Designing a minibinder against a tetratricopeptide repeat protein

The surface covered by the binder lay mainly on the first two helices of the target, a tetratricopeptide repeat protein from the Bacteroidota/Chlorobiota group. It consisted of aromatic and aliphatic side chains bordered by charged ones. None of the binders was made or assayed, and all structures and binding effects here are computed predictions.

Target sequence: MQNTRLEQLKQYLLNEPDDSFLKYAIATEYIKLDQLDEALNYFTELVTTDENYVGTYYHLGKLYEKLSKKDDAEATYKKGLMIARKAGKMHAAAELQQALNSVLGLDYEDD

Starting binder, 63 residues in three helices: MSERERGEERLREARELAEELARELESSPDGIYLVAVLRAMVRESGIEDPELERFAEELADRV

Predicted starting complex, target first:
Amino acid sequence: MQNTRLEQLKQYLLNEPDDSFLKYAIATEYIKLDQLDEALNYFTELVTTDENYVGTYYHLGKLYEKLSKKDDAEATYKKGLMIARKAGKMHAAAELQQALNSVLGLDYEDD
Amino acid sequence: MSERERGEERLREARELAEELARELESSPDGIYLVAVLRAMVRESGIEDPELERFAEELADRV
Repeated sequence: MQNTRLEQLKQYLLNEPDDSFLKYAIATEYIKLDQLDEALNYFTELVTTDENYVGTYYHLGKLYEKLSKKDDAEATYKKGLMIARKAGKMHAAAELQQALNSVLGLDYEDD
Repeated sequence: MSERERGEERLREARELAEELARELESSPDGIYLVAVLRAMVRESGIEDPELERFAEELADRV
């Protein structure tokens, strides 16, 4: 399959190398293509370069769950929740709280 | 086509994309990518449009 969206996004990032949104967009595009190792590389770089980019944490946590790395998913959701609350981003905080509860088995859901 | 005219055409295309995104952002599986394209179109136009730039950044914050 042709990956022209990724090529375009990467060209944009070359022009704006500090743009957290572009790193986020590339990572989510890799998820759509099921190229999970590449998505992980971009999200972990994003955490390093812009810890306060709230959008990272929900997707990275879900990615860790998909990779069967529940401890990493839990840590990711906890960090994201703290950052979202400090930034006043209550919708993101609610989503991160729900994801955290799920990975910890604190909801009612039976498998 | 002059550089100014290319910039004005690019900006018109960006406005059209922004309008489409305003209508369907929450339902679009491609919303993140399209917002990235919008932001790039505004930058590449070479013409300052602070209201469109702010709107594009607001969309980026929502996806």

The binder's second helix supplied most of the starting contacts. Each step applied several substitutions together to the working design, meaning the best one up to that point.

Step 1 put leucine in place of binder Ala14, threonine in place of Ile32, alanine in place of Glu44 and methionine in place of Phe55. Ile32, early in the second helix, had rested against target Phe21, Tyr24, Ala25 and Thr28. Glu44 had grazed target Tyr12, and the others had no steady contact. The predicted effect on binding was strongly detrimental. No reliable bound arrangement emerged, perhaps because the smaller, more polar threonine covered that hydrophobic patch poorly.

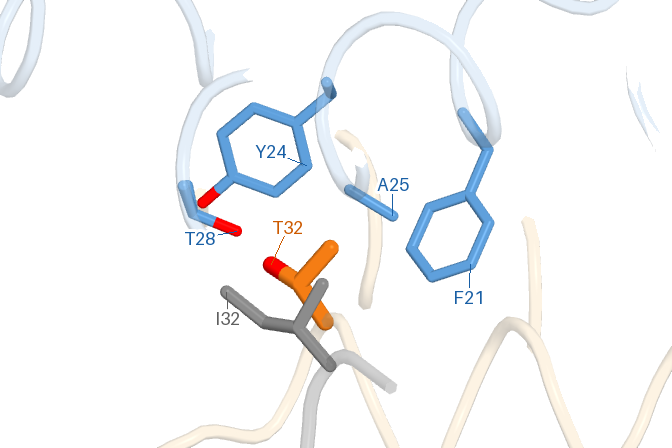
Threonine in place of binder Ile32, overlaid on the earlier pose by target Phe21, Tyr24, Ala25 and Thr28, with the old side chain gray, the new one orange and target residues blue. Here and below, any dashes link polar atoms that lie close in one sampled model; the description keeps to bonds found in a majority of the models.

Step 2 tried glutamate in place of binder Ile32, aspartate in place of Tyr33, glycine in place of Ala36 and phenylalanine in place of Val37, all in the second helix. Next to Ile32 and its patch, Tyr33 had lain against target Arg5, Gln8 and Leu9, hydrogen bonding to Gln8. Ala36 and Val37 had only brushed the target. For binding, this set was predicted to be highly detrimental. The binder could not be placed with confidence. Burying carboxylates against nonpolar groups was probably costly, and glycine may have loosened the helix.

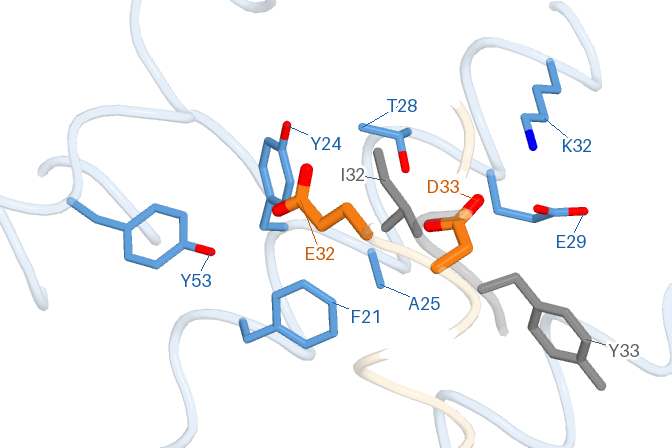
Glutamate and aspartate in place of binder Ile32 and Tyr33, overlaid on the earlier pose near target Phe21, Tyr24, Thr28 and Lys32.

Step 3 introduced proline in place of binder Gly31, phenylalanine in place of Tyr33, methionine in place of Phe55 and glutamate in place of Asp61. Tyr33 had the contacts just described, and Asp61, in the third helix, had formed a salt bridge with target Lys89. The other two had no steady contact. The variant behaved in the model as an improved binder and became the working design. Phe33 kept the packing on target Arg5, Gln8 and Leu9 without the hydrogen bond, and Glu61 kept the salt bridge. Binder Pro29 lost a backbone hydrogen bond to target Lys32, and Ile32 lost contact with target Phe21. The contacts therefore did not explain the gain, although proline may have steadied the start of the second helix.

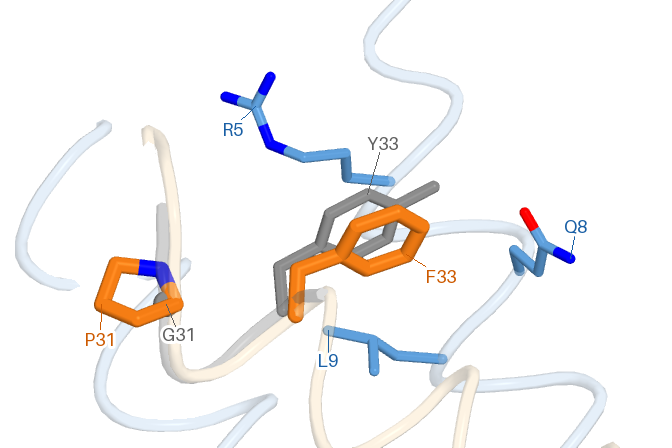
Phenylalanine in place of binder Tyr33 and proline in place of Gly31, with target Arg5, Gln8 and Leu9.

Step 4 placed glutamate at binder Arg6, alanine at Gly7, glycine at Glu48 and glutamate at Ala60. Only Ala60, in the third helix, had touched the target, at Phe21. Against the working design, these substitutions were predicted to leave a poorer binder. Glu60 still met target Phe21, and binder Ile32 regained its contact there. A charge beside the aromatic ring may have cost more than that contact returned.

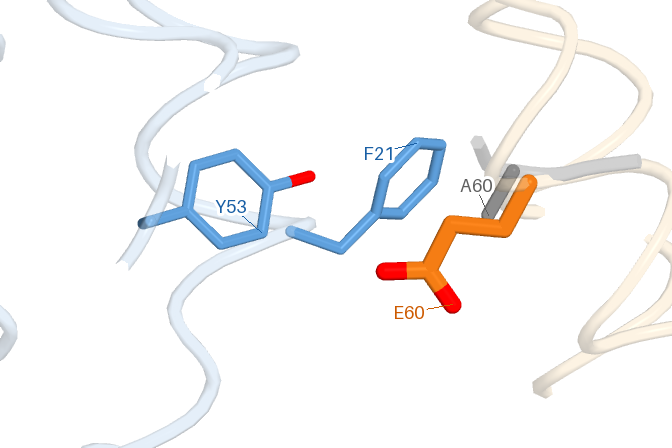
Glutamate in place of binder Ala60, with target Phe21 and Tyr53.

Step 5 put isoleucine in place of binder Arg10, arginine in place of Glu20 and aspartate in place of Glu26, all in the first helix and without steady target contact. The computed effect on binding was favorable, and all three were carried forward. The new residues also stayed clear of the target, so any benefit was presumably indirect, through the binder's fold or charge distribution. In this working design, binder Ile32 and Ala36 both lay against target Phe21, and Arg43 paired with target Asp19 as well as Glu16.

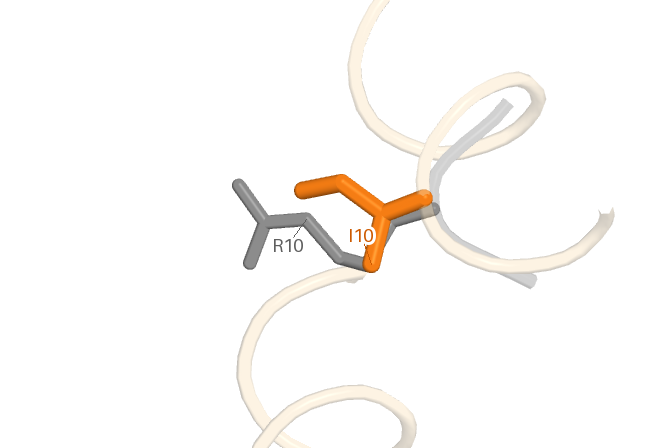
Isoleucine in place of binder Arg10, with no target residue near enough to be drawn.

Step 6 tried phenylalanine in place of binder Asp30, glycine in place of Ala36 and isoleucine in place of Arg39. Asp30, in the loop before the second helix, had formed salt bridges with target Arg5 and Lys32. Arg39 had paired with target Asp19 and, like Ala36, leaned on Phe21. These substitutions were expected to be very detrimental to binding. The model found no convincing complex, plausibly because complementary charges had been removed on both sides of the hydrophobic patch.

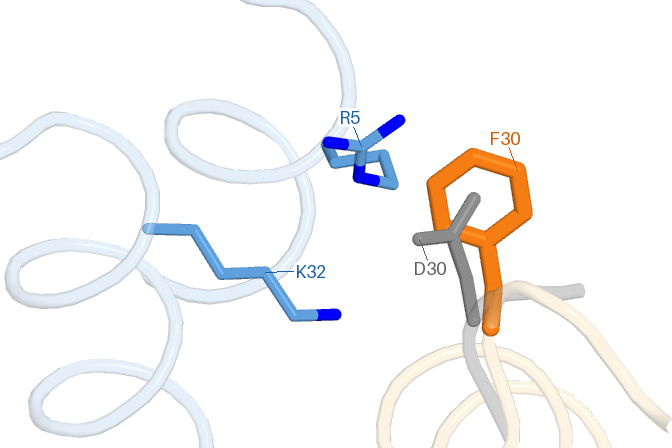
Phenylalanine in place of binder Asp30, overlaid on the earlier pose beside target Arg5 and Lys32.

Step 7 introduced glutamate in place of binder Asp26 and proline in place of Ser27, at the end of the first helix, and valine in place of Ala56, in the third. None had steadily touched the target. The variant was modelled as a severely compromised binder. The new residues made no steady contact either, but binder Arg43 lost its salt bridge to target Asp19. Proline lacks the backbone hydrogen needed at a helix's far end, so it may have distorted the fold.

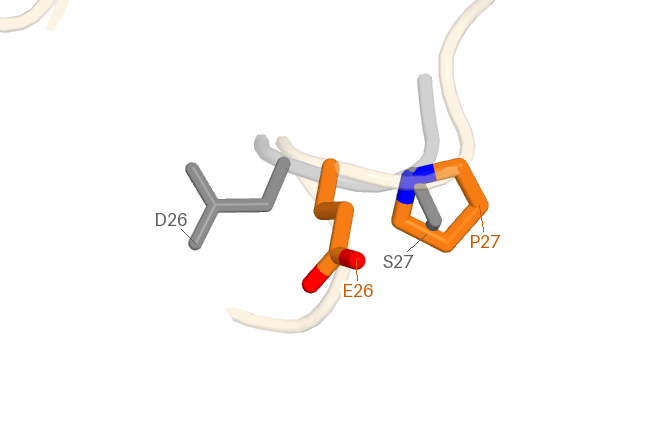
Glutamate and proline in place of binder Asp26 and Ser27, with no target residue within drawing range.

Step 8 put valine in place of both binder Ala36 and Ala60, and glutamine in place of Glu61. The alanines had sat against target Phe21, while Glu61 by then only skimmed target Lys89. The prediction was a much poorer binder than the working design. Val36 reached target Leu9, Tyr12, Phe21 and Leu22, Val60 stayed on Phe21, and Gln61 hydrogen bonded to Lys89. Binder Arg43 no longer packed on target Glu16. Despite the added contacts, the branched valines may have crowded spaces suited to a methyl group.

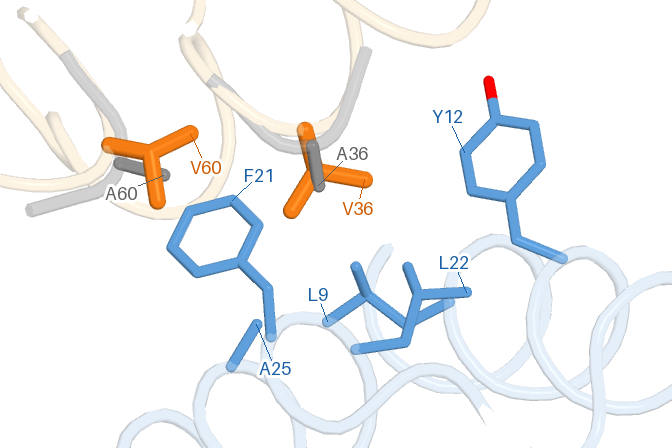
Valine in place of binder Ala36 and Ala60, with target Leu9, Tyr12, Phe21 and Leu22.

Step 9 tried tyrosine in place of binder Phe33, asparagine in place of Ala36, glutamate in place of Arg43 and threonine in place of Glu61. Phe33 had covered target Arg5, Gln8 and Leu9, Ala36 had met Phe21, Arg43 had paired with Glu16 and Asp19, and Glu61 had grazed Lys89. The modelled effect on binding was sharply detrimental. No dependable pose was obtained. Tyr33 had been accommodated in the starting binder, so likelier causes were a polar residue at position 36 and a reversed charge facing the target's acidic loop.

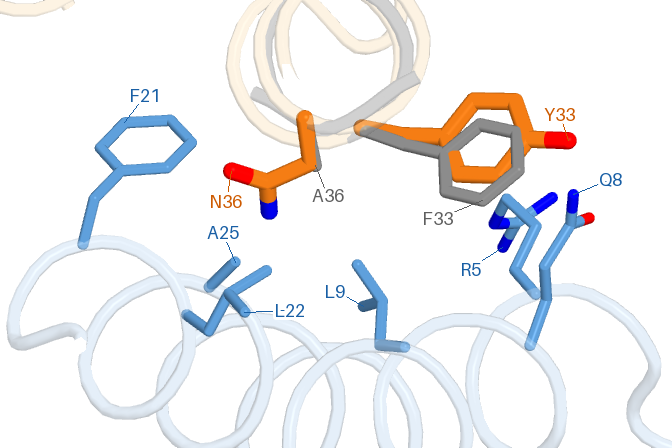
Tyrosine and asparagine in place of binder Phe33 and Ala36, overlaid on the earlier pose near target Arg5, Gln8, Leu9 and Phe21.

Step 10 introduced leucine in place of binder Ile10, tyrosine in place of Phe33, isoleucine in place of Leu38 and arginine in place of Glu53. Only Phe33 had steadily touched the target, around Leu9. For binding, the combination was predicted to be strongly detrimental. The binder's position became uncertain, which the old contacts did little to explain. Changes to its internal packing may have contributed.

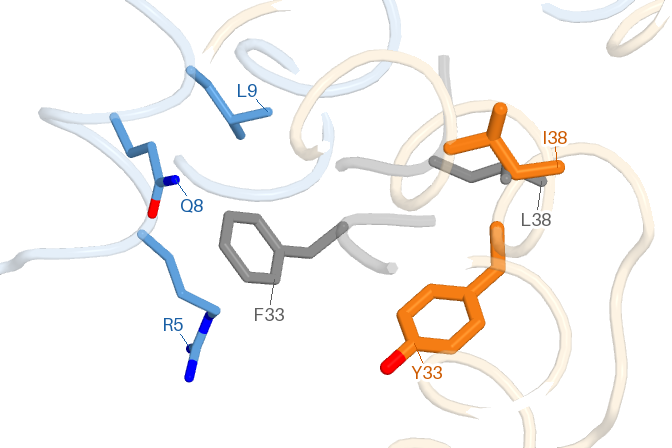
Tyrosine and isoleucine in place of binder Phe33 and Leu38, overlaid on the earlier pose with target Arg5, Gln8 and Leu9.

Step 11 put isoleucine in place of binder Ala36, histidine in place of Arg43 and aspartate in place of Ala60. Both alanines had touched target Phe21, and Arg43 had bridged target Glu16 and Asp19. The variant behaved computationally as a badly compromised binder. It had no trustworthy docking position. Bulk and charge around target Phe21 probably fitted poorly, and histidine, shorter and mostly neutral, was an unlikely stand-in for arginine.

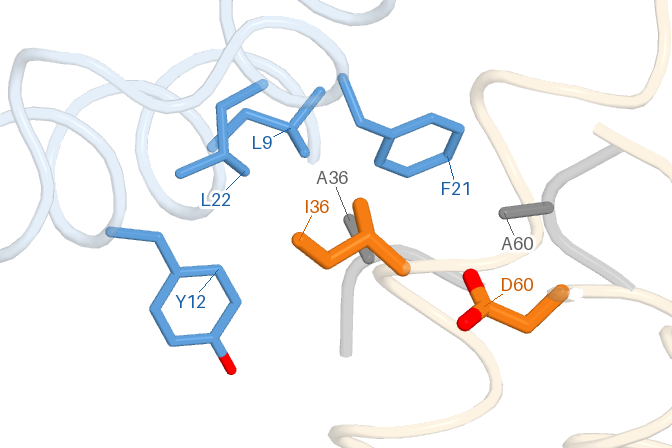
Isoleucine and aspartate in place of binder Ala36 and Ala60, with target Leu9, Tyr12, Phe21 and Leu22.

Step 12 tried tryptophan in place of binder Phe33, glutamate in place of Arg43 and leucine in place of Ala60. These had respectively met the target around Leu9, at its acidic loop and at Phe21. Compared with the working design, the result was predicted to be a far poorer binder. Trp33 packed on target Arg5 and Leu9 but not Gln8, and Leu60 remained on Phe21. Glu43 sat close to target Glu16, so repulsion replacing the salt bridges was the most apparent liability.

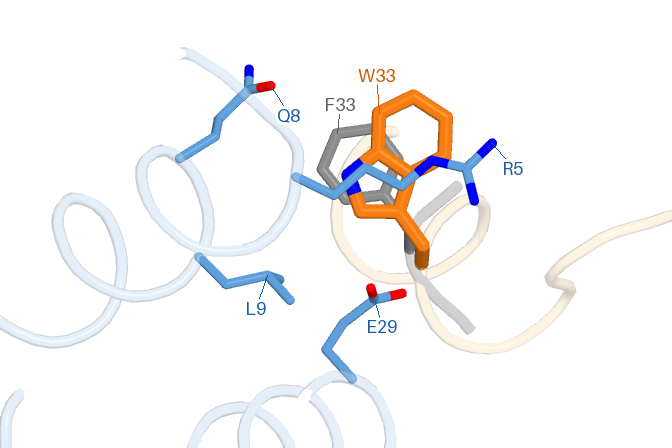
Tryptophan in place of binder Phe33, with target Arg5, Gln8, Leu9 and Glu29.

Step 13 introduced proline in place of binder Ile32, methionine in place of Phe33, glycine in place of Arg43 and phenylalanine in place of Ala60. Ile32 and Phe33 had covered much of the target's hydrophobic patch, Arg43 had held its acidic loop, and Ala60 had touched its Phe21. The expected effect on binding was heavily detrimental. No bound pose could be trusted, probably because so many anchoring side chains changed together.

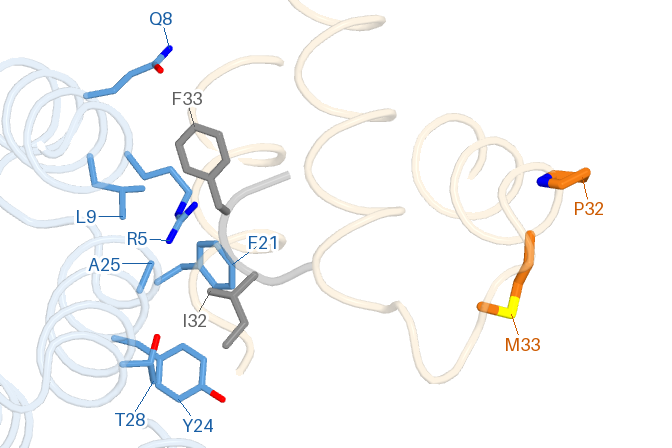
Proline and methionine in place of binder Ile32 and Phe33, overlaid on the earlier pose with target Arg5, Leu9, Phe21 and Tyr24.

Step 14 put arginine in place of binder Phe33, isoleucine in place of Val37 and glycine in place of Glu61. Phe33 had packed on target Arg5, Gln8 and Leu9, while Val37 and Glu61 had only brushed target Tyr12 and Lys89 respectively. The substitutions were computed to be very detrimental to binding. Arg33 lay on target Arg5 and hydrogen bonded to Gln8 but left Leu9. Ile37 packed on target Gln8 and Tyr12, and Gly61 had no steady contact. The new contacts apparently could not offset losing the ring and setting one positive charge beside another.

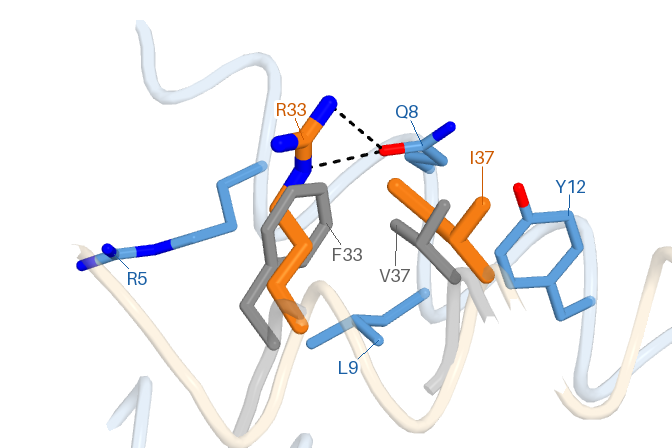
Arginine and isoleucine in place of binder Phe33 and Val37, with target Arg5, Gln8, Leu9 and Tyr12.

Step 15 tried methionine in place of binder Ile32, tyrosine in place of Ala40, and isoleucine in place of both Arg39 and Ala60. Ile32, Arg39 and Ala60 had surrounded target Phe21, with Arg39 also pairing with Asp19, and Ala40 had rested on target Tyr12. The variant was predicted to behave as a greatly compromised binder. Its placement was unresolved. Enlarging both alanines may have held the surfaces apart, and isoleucine could not replace the salt bridge.

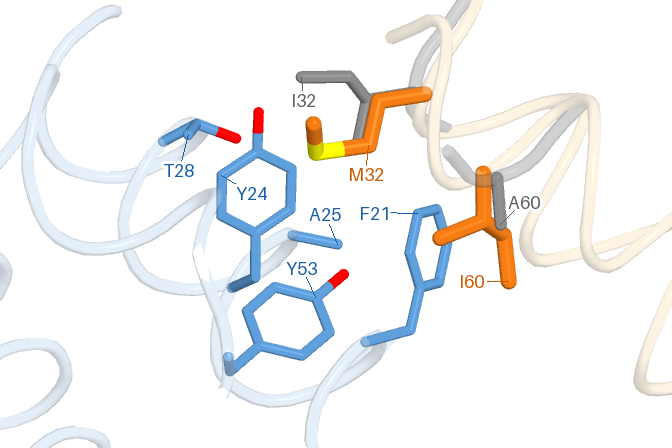
Methionine and isoleucine in place of binder Ile32 and Ala60, overlaid on the earlier pose with target Phe21, Tyr24, Ala25 and Thr28.

Step 16 introduced leucine in place of binder Ala36, isoleucine in place of Arg43, and glycine in place of both Arg39 and Ala60. The alanines and Arg39 had touched target Phe21, and the arginines had between them paired with target Glu16 and Asp19. Against the working design, this was predicted to leave a much poorer binder. No credible complex formed, plausibly because the acidic loop lost both partners and the glycines weakened their helices.

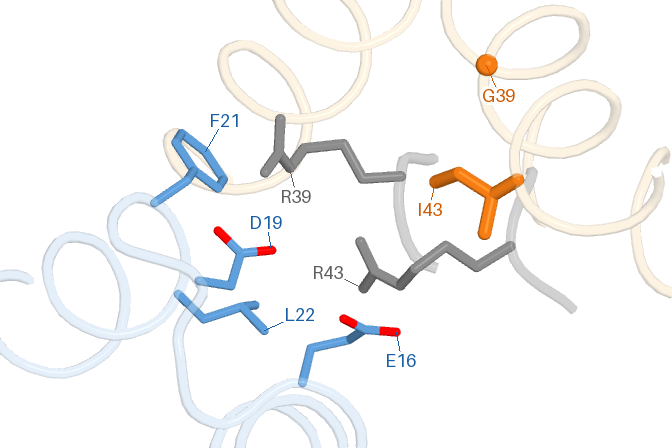
Isoleucine and glycine in place of binder Arg43 and Arg39, overlaid on the earlier pose with target Glu16, Asp19, Phe21 and Leu22.

The best design overall came from step 5 and included the step 3 substitutions. It had a confidently modelled interface and was predicted to be a far better binder than the start.

Final sequence: MSERERGEEILREARELAERLARELDSSPDPIFLVAVLRAMVRESGIEDPELERMAEELAERV

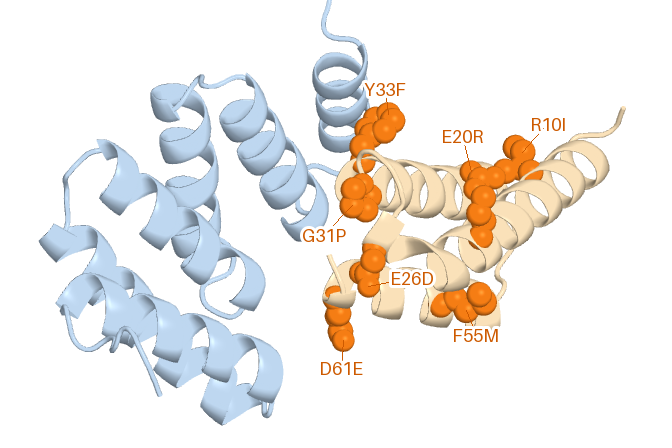
The whole final complex, with the target pale blue, the binder pale orange and side chains that differ from the start as orange spheres.

Since no substitution was tried alone, the preferences at individual positions were inferred. The predictions favored nonpolar cover for target Phe21, supplied by binder Ile32, Val35, Ala36, Ala60 and Val63, the last also hydrogen bonding through its backbone to target Tyr24. They favored a branched hydrophobic side chain at binder position 32, phenylalanine at 33 over target Leu9, and alanine at 36, 40 and 60. Around this patch they favored matching charges, with binder Asp30 facing target Arg5 and Lys32, and binder Arg39 and Arg43 facing the acidic loop of target Glu16 and Asp19. They disfavored sets that put charge at binder positions 32, 33 or 60, enlarged those alanines or changed them to glycine, or removed the arginines. Added contacts did not assure better predicted binding, and changes away from the interface accompanied both gains and losses.